# A nanobody against a RelE/ParE family toxin

The target was a *Prevotella* toxin of the RelE/ParE family, part of a type II toxin-antitoxin system. Its site combined a strand near the N-terminus with a helical surface, where leucines lay among charged and polar side chains.

Target sequence: MARLIEFSRRSTGQLQKILTFYDERNGSDNYSRHFLKCLLEDVHRIAQTPTASSPSTRSDVRFFYLMGFTIIFRYNSKRVIVLSIRSSARKPLKIYQIK

Starting nanobody: QVQLQESGGGLVQAGGSLRLSCAASGTTSSIFIMGWYRQAPGKERELVAGITSNGLTIYADSVKSRFTISRDNAKNTVYLQMNSLKPEDTAVYYCAALTSGGSGTLYWGQGTQVTVSS

Here is the predicted structure of the unmutated complex.
């Protein structure tokens, strides 16, 4: 059975900012459409198979890459929670812990 | 807790059209994204179309130009206009909604059968 999918307040806000930023910068919504489509497809897949991703320093926190962003999520047997969506140019060490 | 109520499925001949509707009710949470997934027998559920509260739309490549998603924010209702239907569009279609604020959750409807005959 597929896990419930949740987005934290932080990750929902980050997603909204990413979509708004690229629409305004590019003068079109093609990038935003592609990013959102791929994100929803990937999160749906991860909810079925969370281990099809990269591990972090925490056993219940994993991540994957999408279009220059790092998507960090937590999971258990019932849920997948997207915690953060941030630029992959940021330093990855210790950012996968809570804080 | 959000409840999703789908309608509009049915049997149609190839080349025909159907319009699916899905109304969201329940908690006072804002709904950021609404959309449609489908699952054919023996296949995994796949994204069909989605729309954000500010009108950004996405489509699977297999349905682009044939399907149109739209949304009435005042009614928390999403619509899927399906034109030029093909037998390969036969599936159970599931409404989905992602709430915003707090802990956003992706909710699912019970599904509505769409069957396209040759």
């Amino acid at each position: 059975m597929a896990r419930l999918i949740e987005f934290s307040r932080r990750s929902t806000g980050q997603l909204q900012k990413i979509l708004t930023f690229y629409d305004e910068r590019n003068g079109s919504d093609n990038y935003s459409r592609h990013f959102l489509k791929c994100l929803l497809e990937d999160v749906h897949r991860i909810a079925q198979t969370p281990t099809a991703s990269s591990p972090s320093t925490r056993s219940d926190v994993r991540f994957f890459y999408l279009m220059g962003f790092t998507i960090i999520f937590r999971y258990n047997s019932k849920r997948v929670i997207v915690l953060s969506i941030r630029s992959s140019a940021r330093k990855p060490l210790k950012i996968y812990q809570i804080k | 807790q959000v409840q999703l109520q789908e309608s509009g499925g049915g049997l149609v001949q190839a080349g025909g059209s159907l319009r699916l509707s899905c109304a969201a009710s329940g908690t006072t949470s804002s709904i950021f994204i609404m959309g449609w997934y489908r699952q054919a027998p023996g296949k995994e559920r796949e994204l069909v179309a989605g729309i954000t509260s500010n009108g950004l739309t996405i489509y699977a490549d297999s349905v682009k130009s044939r399907f149109t998603i739209s949304r009435d924010n005042a009614k928390n209702t999403v619509y899927l206009q399906m034109n030029s239907l093909k037998p390969e569009d036969t599936a159970v279609y599931y409404c989905a909604a992602l709430t915003s604020g707090g802990s956003g959750t992706l909710y699912w409807g019970q599904g509505t059968q769409v069957t396209v005959s040759s």

All structures and binding changes here were computed from predicted interfaces, not measured. Numbering runs sequentially along each chain, without an antibody scheme.

In the starting model, the binder's CDR3 paired with the target strand through backbone hydrogen bonds, while CDR1, CDR2 and the framework covered the helices. Each mutant was made from, and compared with, the current lead, meaning the best design so far.

## CDR2 and the hydrophobic contacts

The first mutant, L56M with L98I, was predicted to destabilize the complex. Binder L56 in CDR2 had rested against target L19, D29, S32 and R33, and L98 in CDR3 against target F7. The mutant could not be placed reliably. Both mutations kept hydrophobic character, so shape may have mattered, at either position.

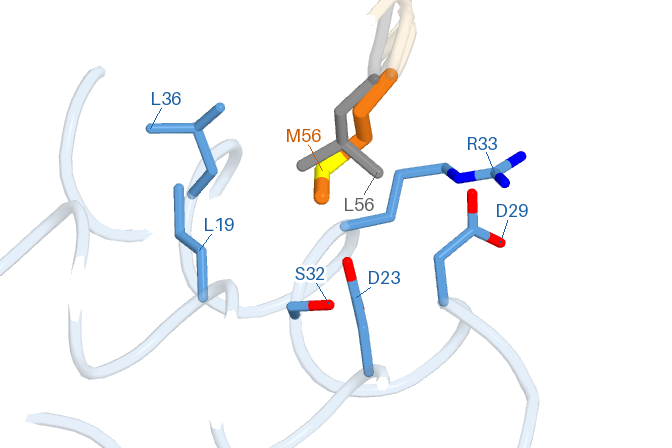
L56M near target L19, D29, S32 and R33, with the old side chain gray, the new one orange and target residues blue. Dashes in these pictures mark polar contacts in a single prediction; some don't hold up in repeat predictions, and the text doesn't count them.

With I33L and L98F, the binder was expected to grip the target worse. I33 in CDR1 had touched target L36. One mutation moved a branch point and the other enlarged the partner of target F7, but the binding geometry was too uncertain to explain the loss.

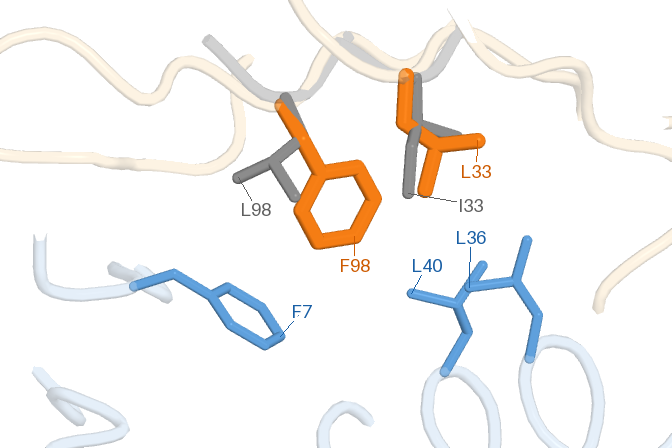
I33L and L98F beside target F7, L36 and L40.

In the L56G mutant, predicted recognition was far poorer. No dependable arrangement emerged. Glycine has no side chain to cover target L19 or the aliphatic stem of R33, and it loosens the backbone, so either effect could have contributed.

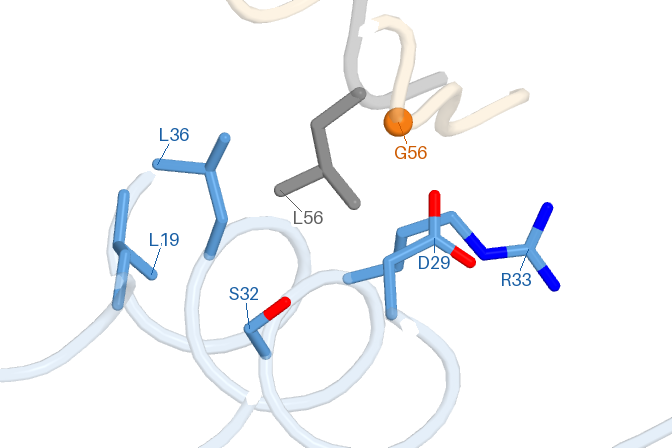
L56G beside target L19, D29, S32, R33 and L36.

## CDR3 and CDR1 along the strand and adjoining helix

Following G104F, the binder was modelled as binding more weakly. This CDR3 position kept its backbone hydrogen bond with target F7 and added one to T12, while the ring lay against F7, T12 and Q16. Binder Y37 also reached target H44, but binder G102 lost its backbone bond with target R9. Accommodating the ring may have strained the loop; the added contacts alone would not have suggested this result.

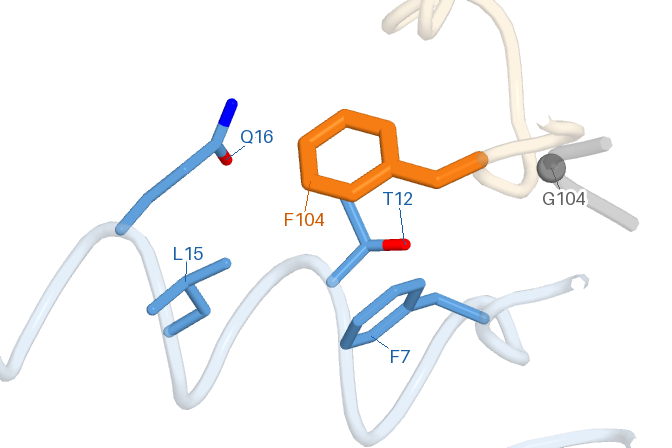
G104F among target F7, T12, L15 and Q16.

L98V with G104L likely made a much looser binder than the current lead. Both positions had engaged target F7, by side chain and backbone respectively. With no trustworthy model of the complex, shortening one residue and enlarging the other both remained suspects.

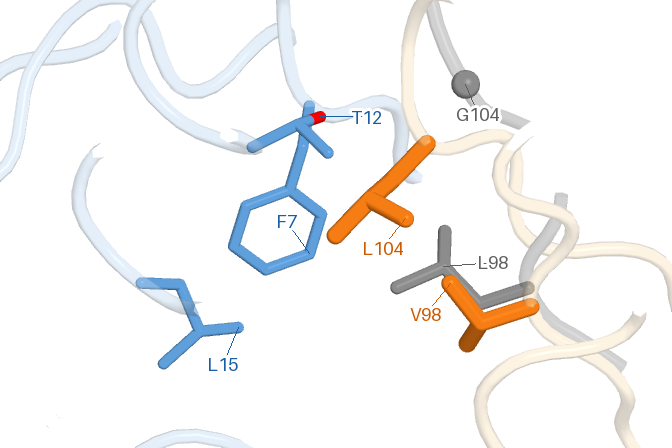
G104L and L98V near target F7, T12 and L15.

The F32Y and S103M mutant showed a computed gain in affinity. In CDR1, Y32 kept the contacts with target L15 and Q16 and extended to L19. In CDR3, M103 traded serine's hydrogen bond to target E6 for packing against it, and binder G102 lost its bond with target R9. Broader packing may have outweighed those losses, though neither mutation was tested alone. Both were carried forward.

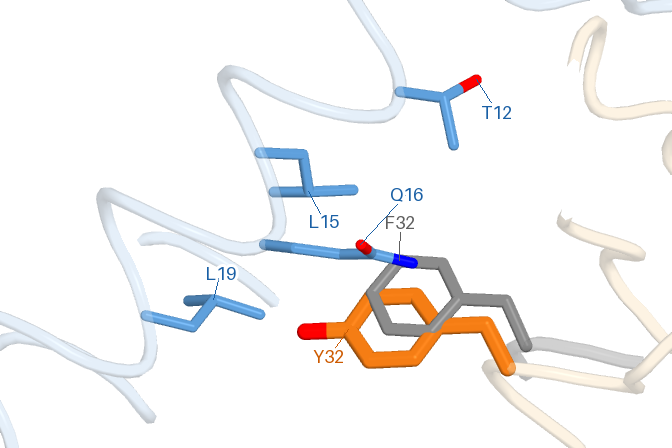
F32Y beside target T12, L15, Q16 and L19.

The predicted outcome of Y32A with G104Y was a greatly destabilized complex. Alanine removed the ring that had covered target L15, Q16 and L19, while tyrosine put bulk beside target F7. Either might have been costly, but the new contacts could not be established.

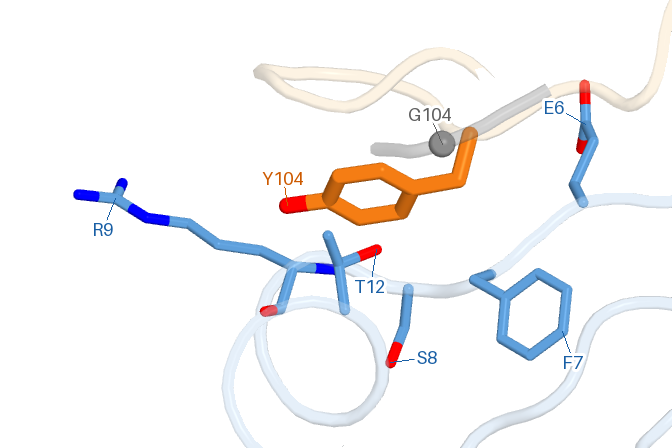
G104Y, laid onto the earlier design's pose, near target E6, F7, S8, R9 and T12.

With Y32R and G102R, the modelled grip was far worse. Binder G102 had only grazed target F7, S8, R9 and T12. The mutant's placement was uncertain; plausible causes were the missing aromatic ring at position 32 and a new positive charge near target R9.

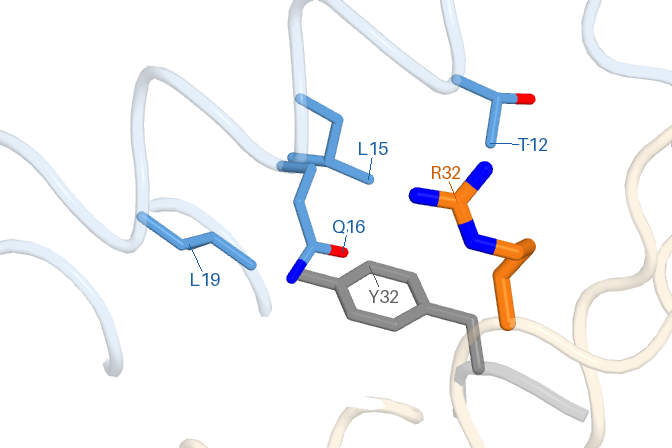
Y32R beside target T12, L15, Q16 and L19.

In the L106F mutant, recognition was predicted to be better. This CDR3 residue retained its backbone hydrogen bond and packing with target I5, and now also reached target L40. The larger hydrophobic side chain apparently bridged strand and helix without disturbing the backbone pairing. L106F joined the current lead.

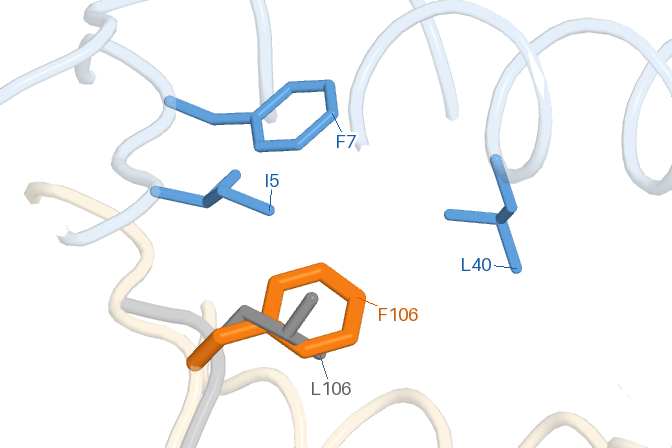
L106F with target I5, F7 and L40.

## CDR2 on the helical face

Following I58E, the binder was expected to bind much more weakly. In CDR2, I58 had lain against target R33, L36 and K37. Glutamate stayed against the two basic residues, but lost L36 and formed no salt bridge. It probably gave up hydrophobic contact without a compensating charge pair.

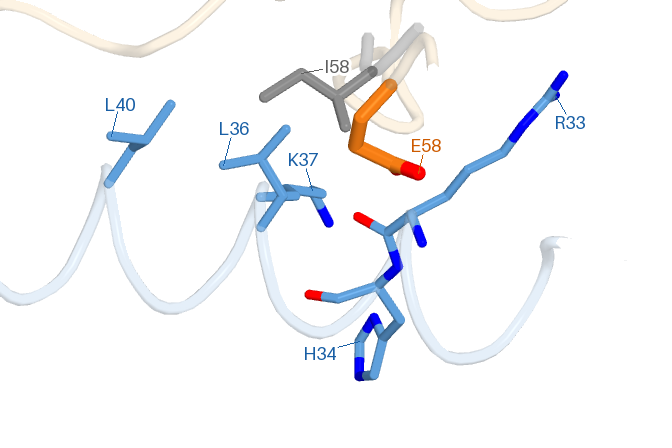
I58E near target R33, L36 and K37.

L56G with G101D likely gave a far looser binder. G101 in CDR3 had only brushed target T12, and the mutant had no reliable placement. L56G had already been costly alone, so it may have accounted for the loss, leaving the effect of G101D unknown.

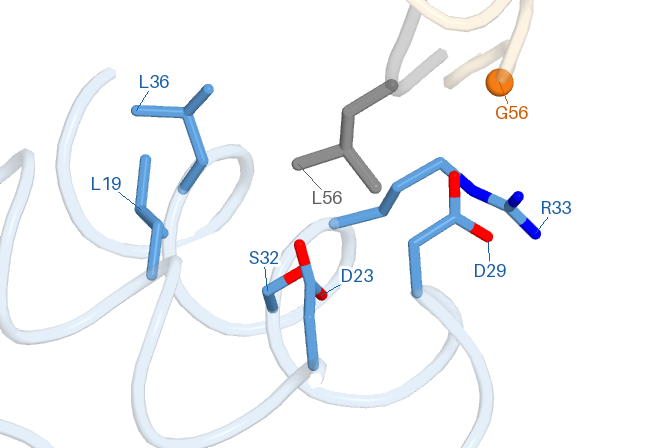
L56G near target L19, D29, S32, R33 and L36.

The I58Y and T105A mutant gave a large computed loss in affinity. T105 in CDR3 had made only glancing contact with target I5 and E6 in the current lead, whereas I58 sat against the helix. Tyrosine may have fitted poorly there, but the complex was uncertain and the mutations were not separated.

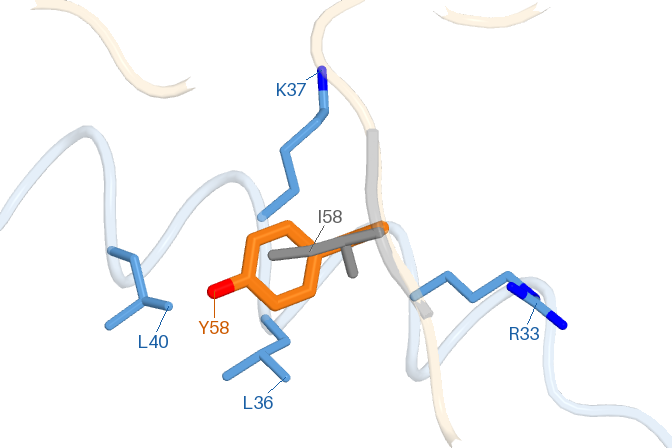
I58Y beside target R33, L36, K37 and L40.

L56Y was predicted to destabilize the complex severely. Tyrosine hydrogen-bonded to target D23 and touched D29, but gave up leucine's contacts with L19, S32 and R33. Binder Y32 also lost target L19. A new polar bond seemed poor compensation for uncovering that hydrophobic patch.

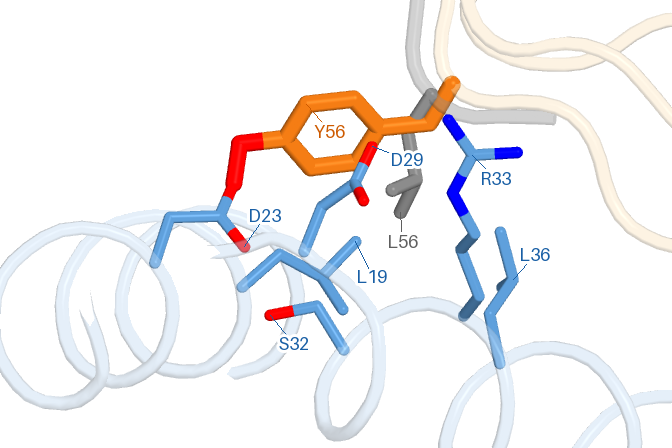
L56Y among target L19, D23, D29, S32 and R33.

With T57A and I58E, the binder was modelled as gripping the target better. T57 in CDR2 had hydrogen-bonded to target R33, whereas alanine only skimmed R33 and L36. E58 now formed a salt bridge with R33 and lay against K37. Target L40 also gained packing from binder I33 and L47, and a hydrogen bond from binder Y37 to its backbone.

Because I58E alone had been strongly unfavorable in the same lead, T57A made the difference in this context, perhaps by freeing the arginine to pair with glutamate. T57A was not tested alone. Both mutations were kept.

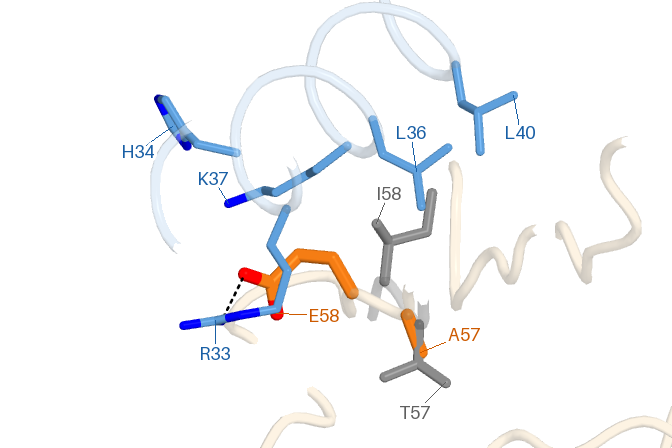
I58E and T57A near target R33, L36, K37 and L40.

In the Y32F and L56S mutant, predicted recognition was much poorer. Both positions had touched target L19, and L56 had also come to reach target L36. No convincing arrangement was found. Small, polar serine probably could not replace leucine's packing, although reverting position 32 may have contributed.

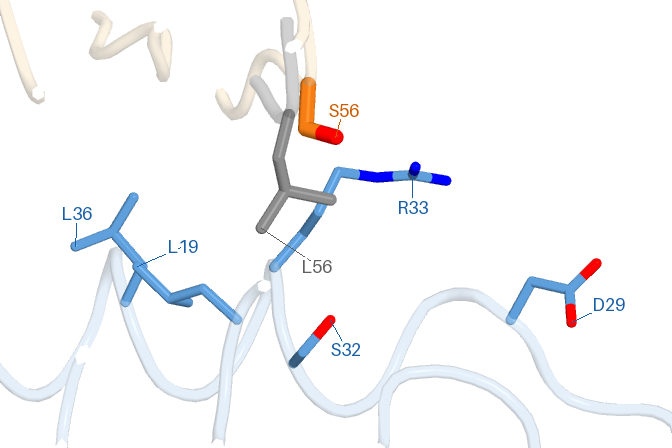
L56S beside target L19, D29, S32, R33 and L36.

## CDR3 at the strand edge

Following M103Y, the binder was computed to bind more weakly. Tyrosine touched target E6 and S8, as methionine had, but binder G104 lost the backbone hydrogen bond it made to target T12 in the current lead. A like-charge approach between binder K64 and target R33 also disappeared, apparently without compensating. The rigid ring may have shifted the loop, and M103 stayed.

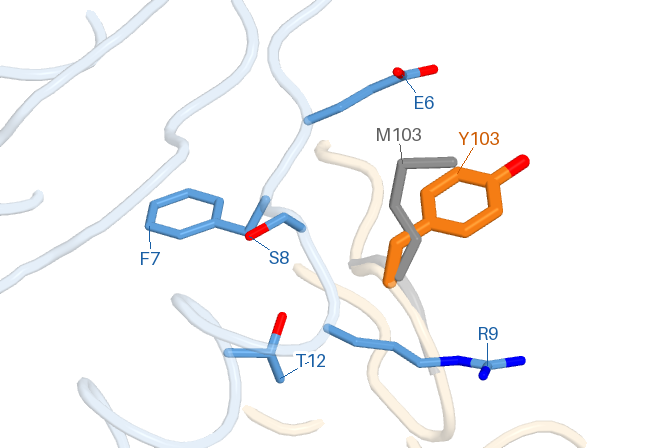
M103Y near target E6, F7, S8, R9 and T12.

## The whole interface

The best design carried F32Y, T57A, I58E, S103M and L106F, and was predicted to bind far better than the starting nanobody, with a confidently modelled interface.

Final sequence: QVQLQESGGGLVQAGGSLRLSCAASGTTSSIYIMGWYRQAPGKERELVAGITSNGLAEYADSVKSRFTISRDNAKNTVYLQMNSLKPEDTAVYYCAALTSGGMGTFYWGQGTQVTVSS

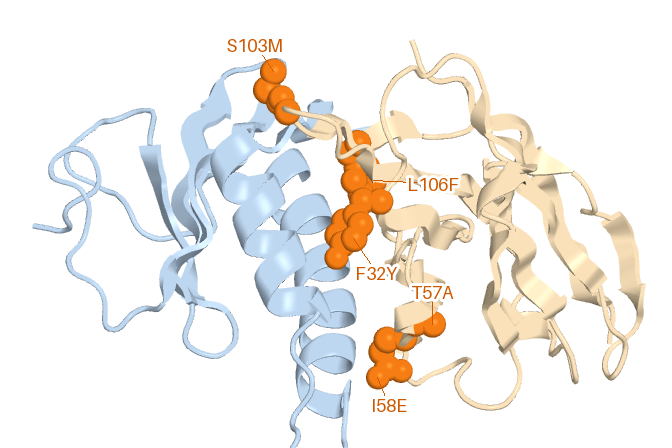
The final complex, with the target pale blue, the binder pale orange and side chains that differ from the start as orange spheres.

Along the target strand, the predictions favored backbone pairing from binder positions 104 and 106 to target F7 and I5, with glycine at 104 and phenylalanine at 106, although the latter's contact with target L40 was absent from the final model. Flexible methionine was preferred to tyrosine at 103. Every mutant that replaced binder L98 fared worse, though each carried a second mutation.

On the helices, they favored an aromatic residue at binder position 32 and leucine at 56, both covering target L19, with binder I33 against target L36 and L40. Glutamate at 58 suited target R33 when paired with alanine at 57. The framework contributed too: binder Y37 and L47 met target L40, R45 and W108 met target H44, and D61 formed a salt bridge with target K37.

The predictions argued against replacing binder L56, adding bulk at 104, removing the ring at 32, or introducing E58 while T57 remained. New contacts were no guarantee of improvement, particularly when existing packing was given up to make them.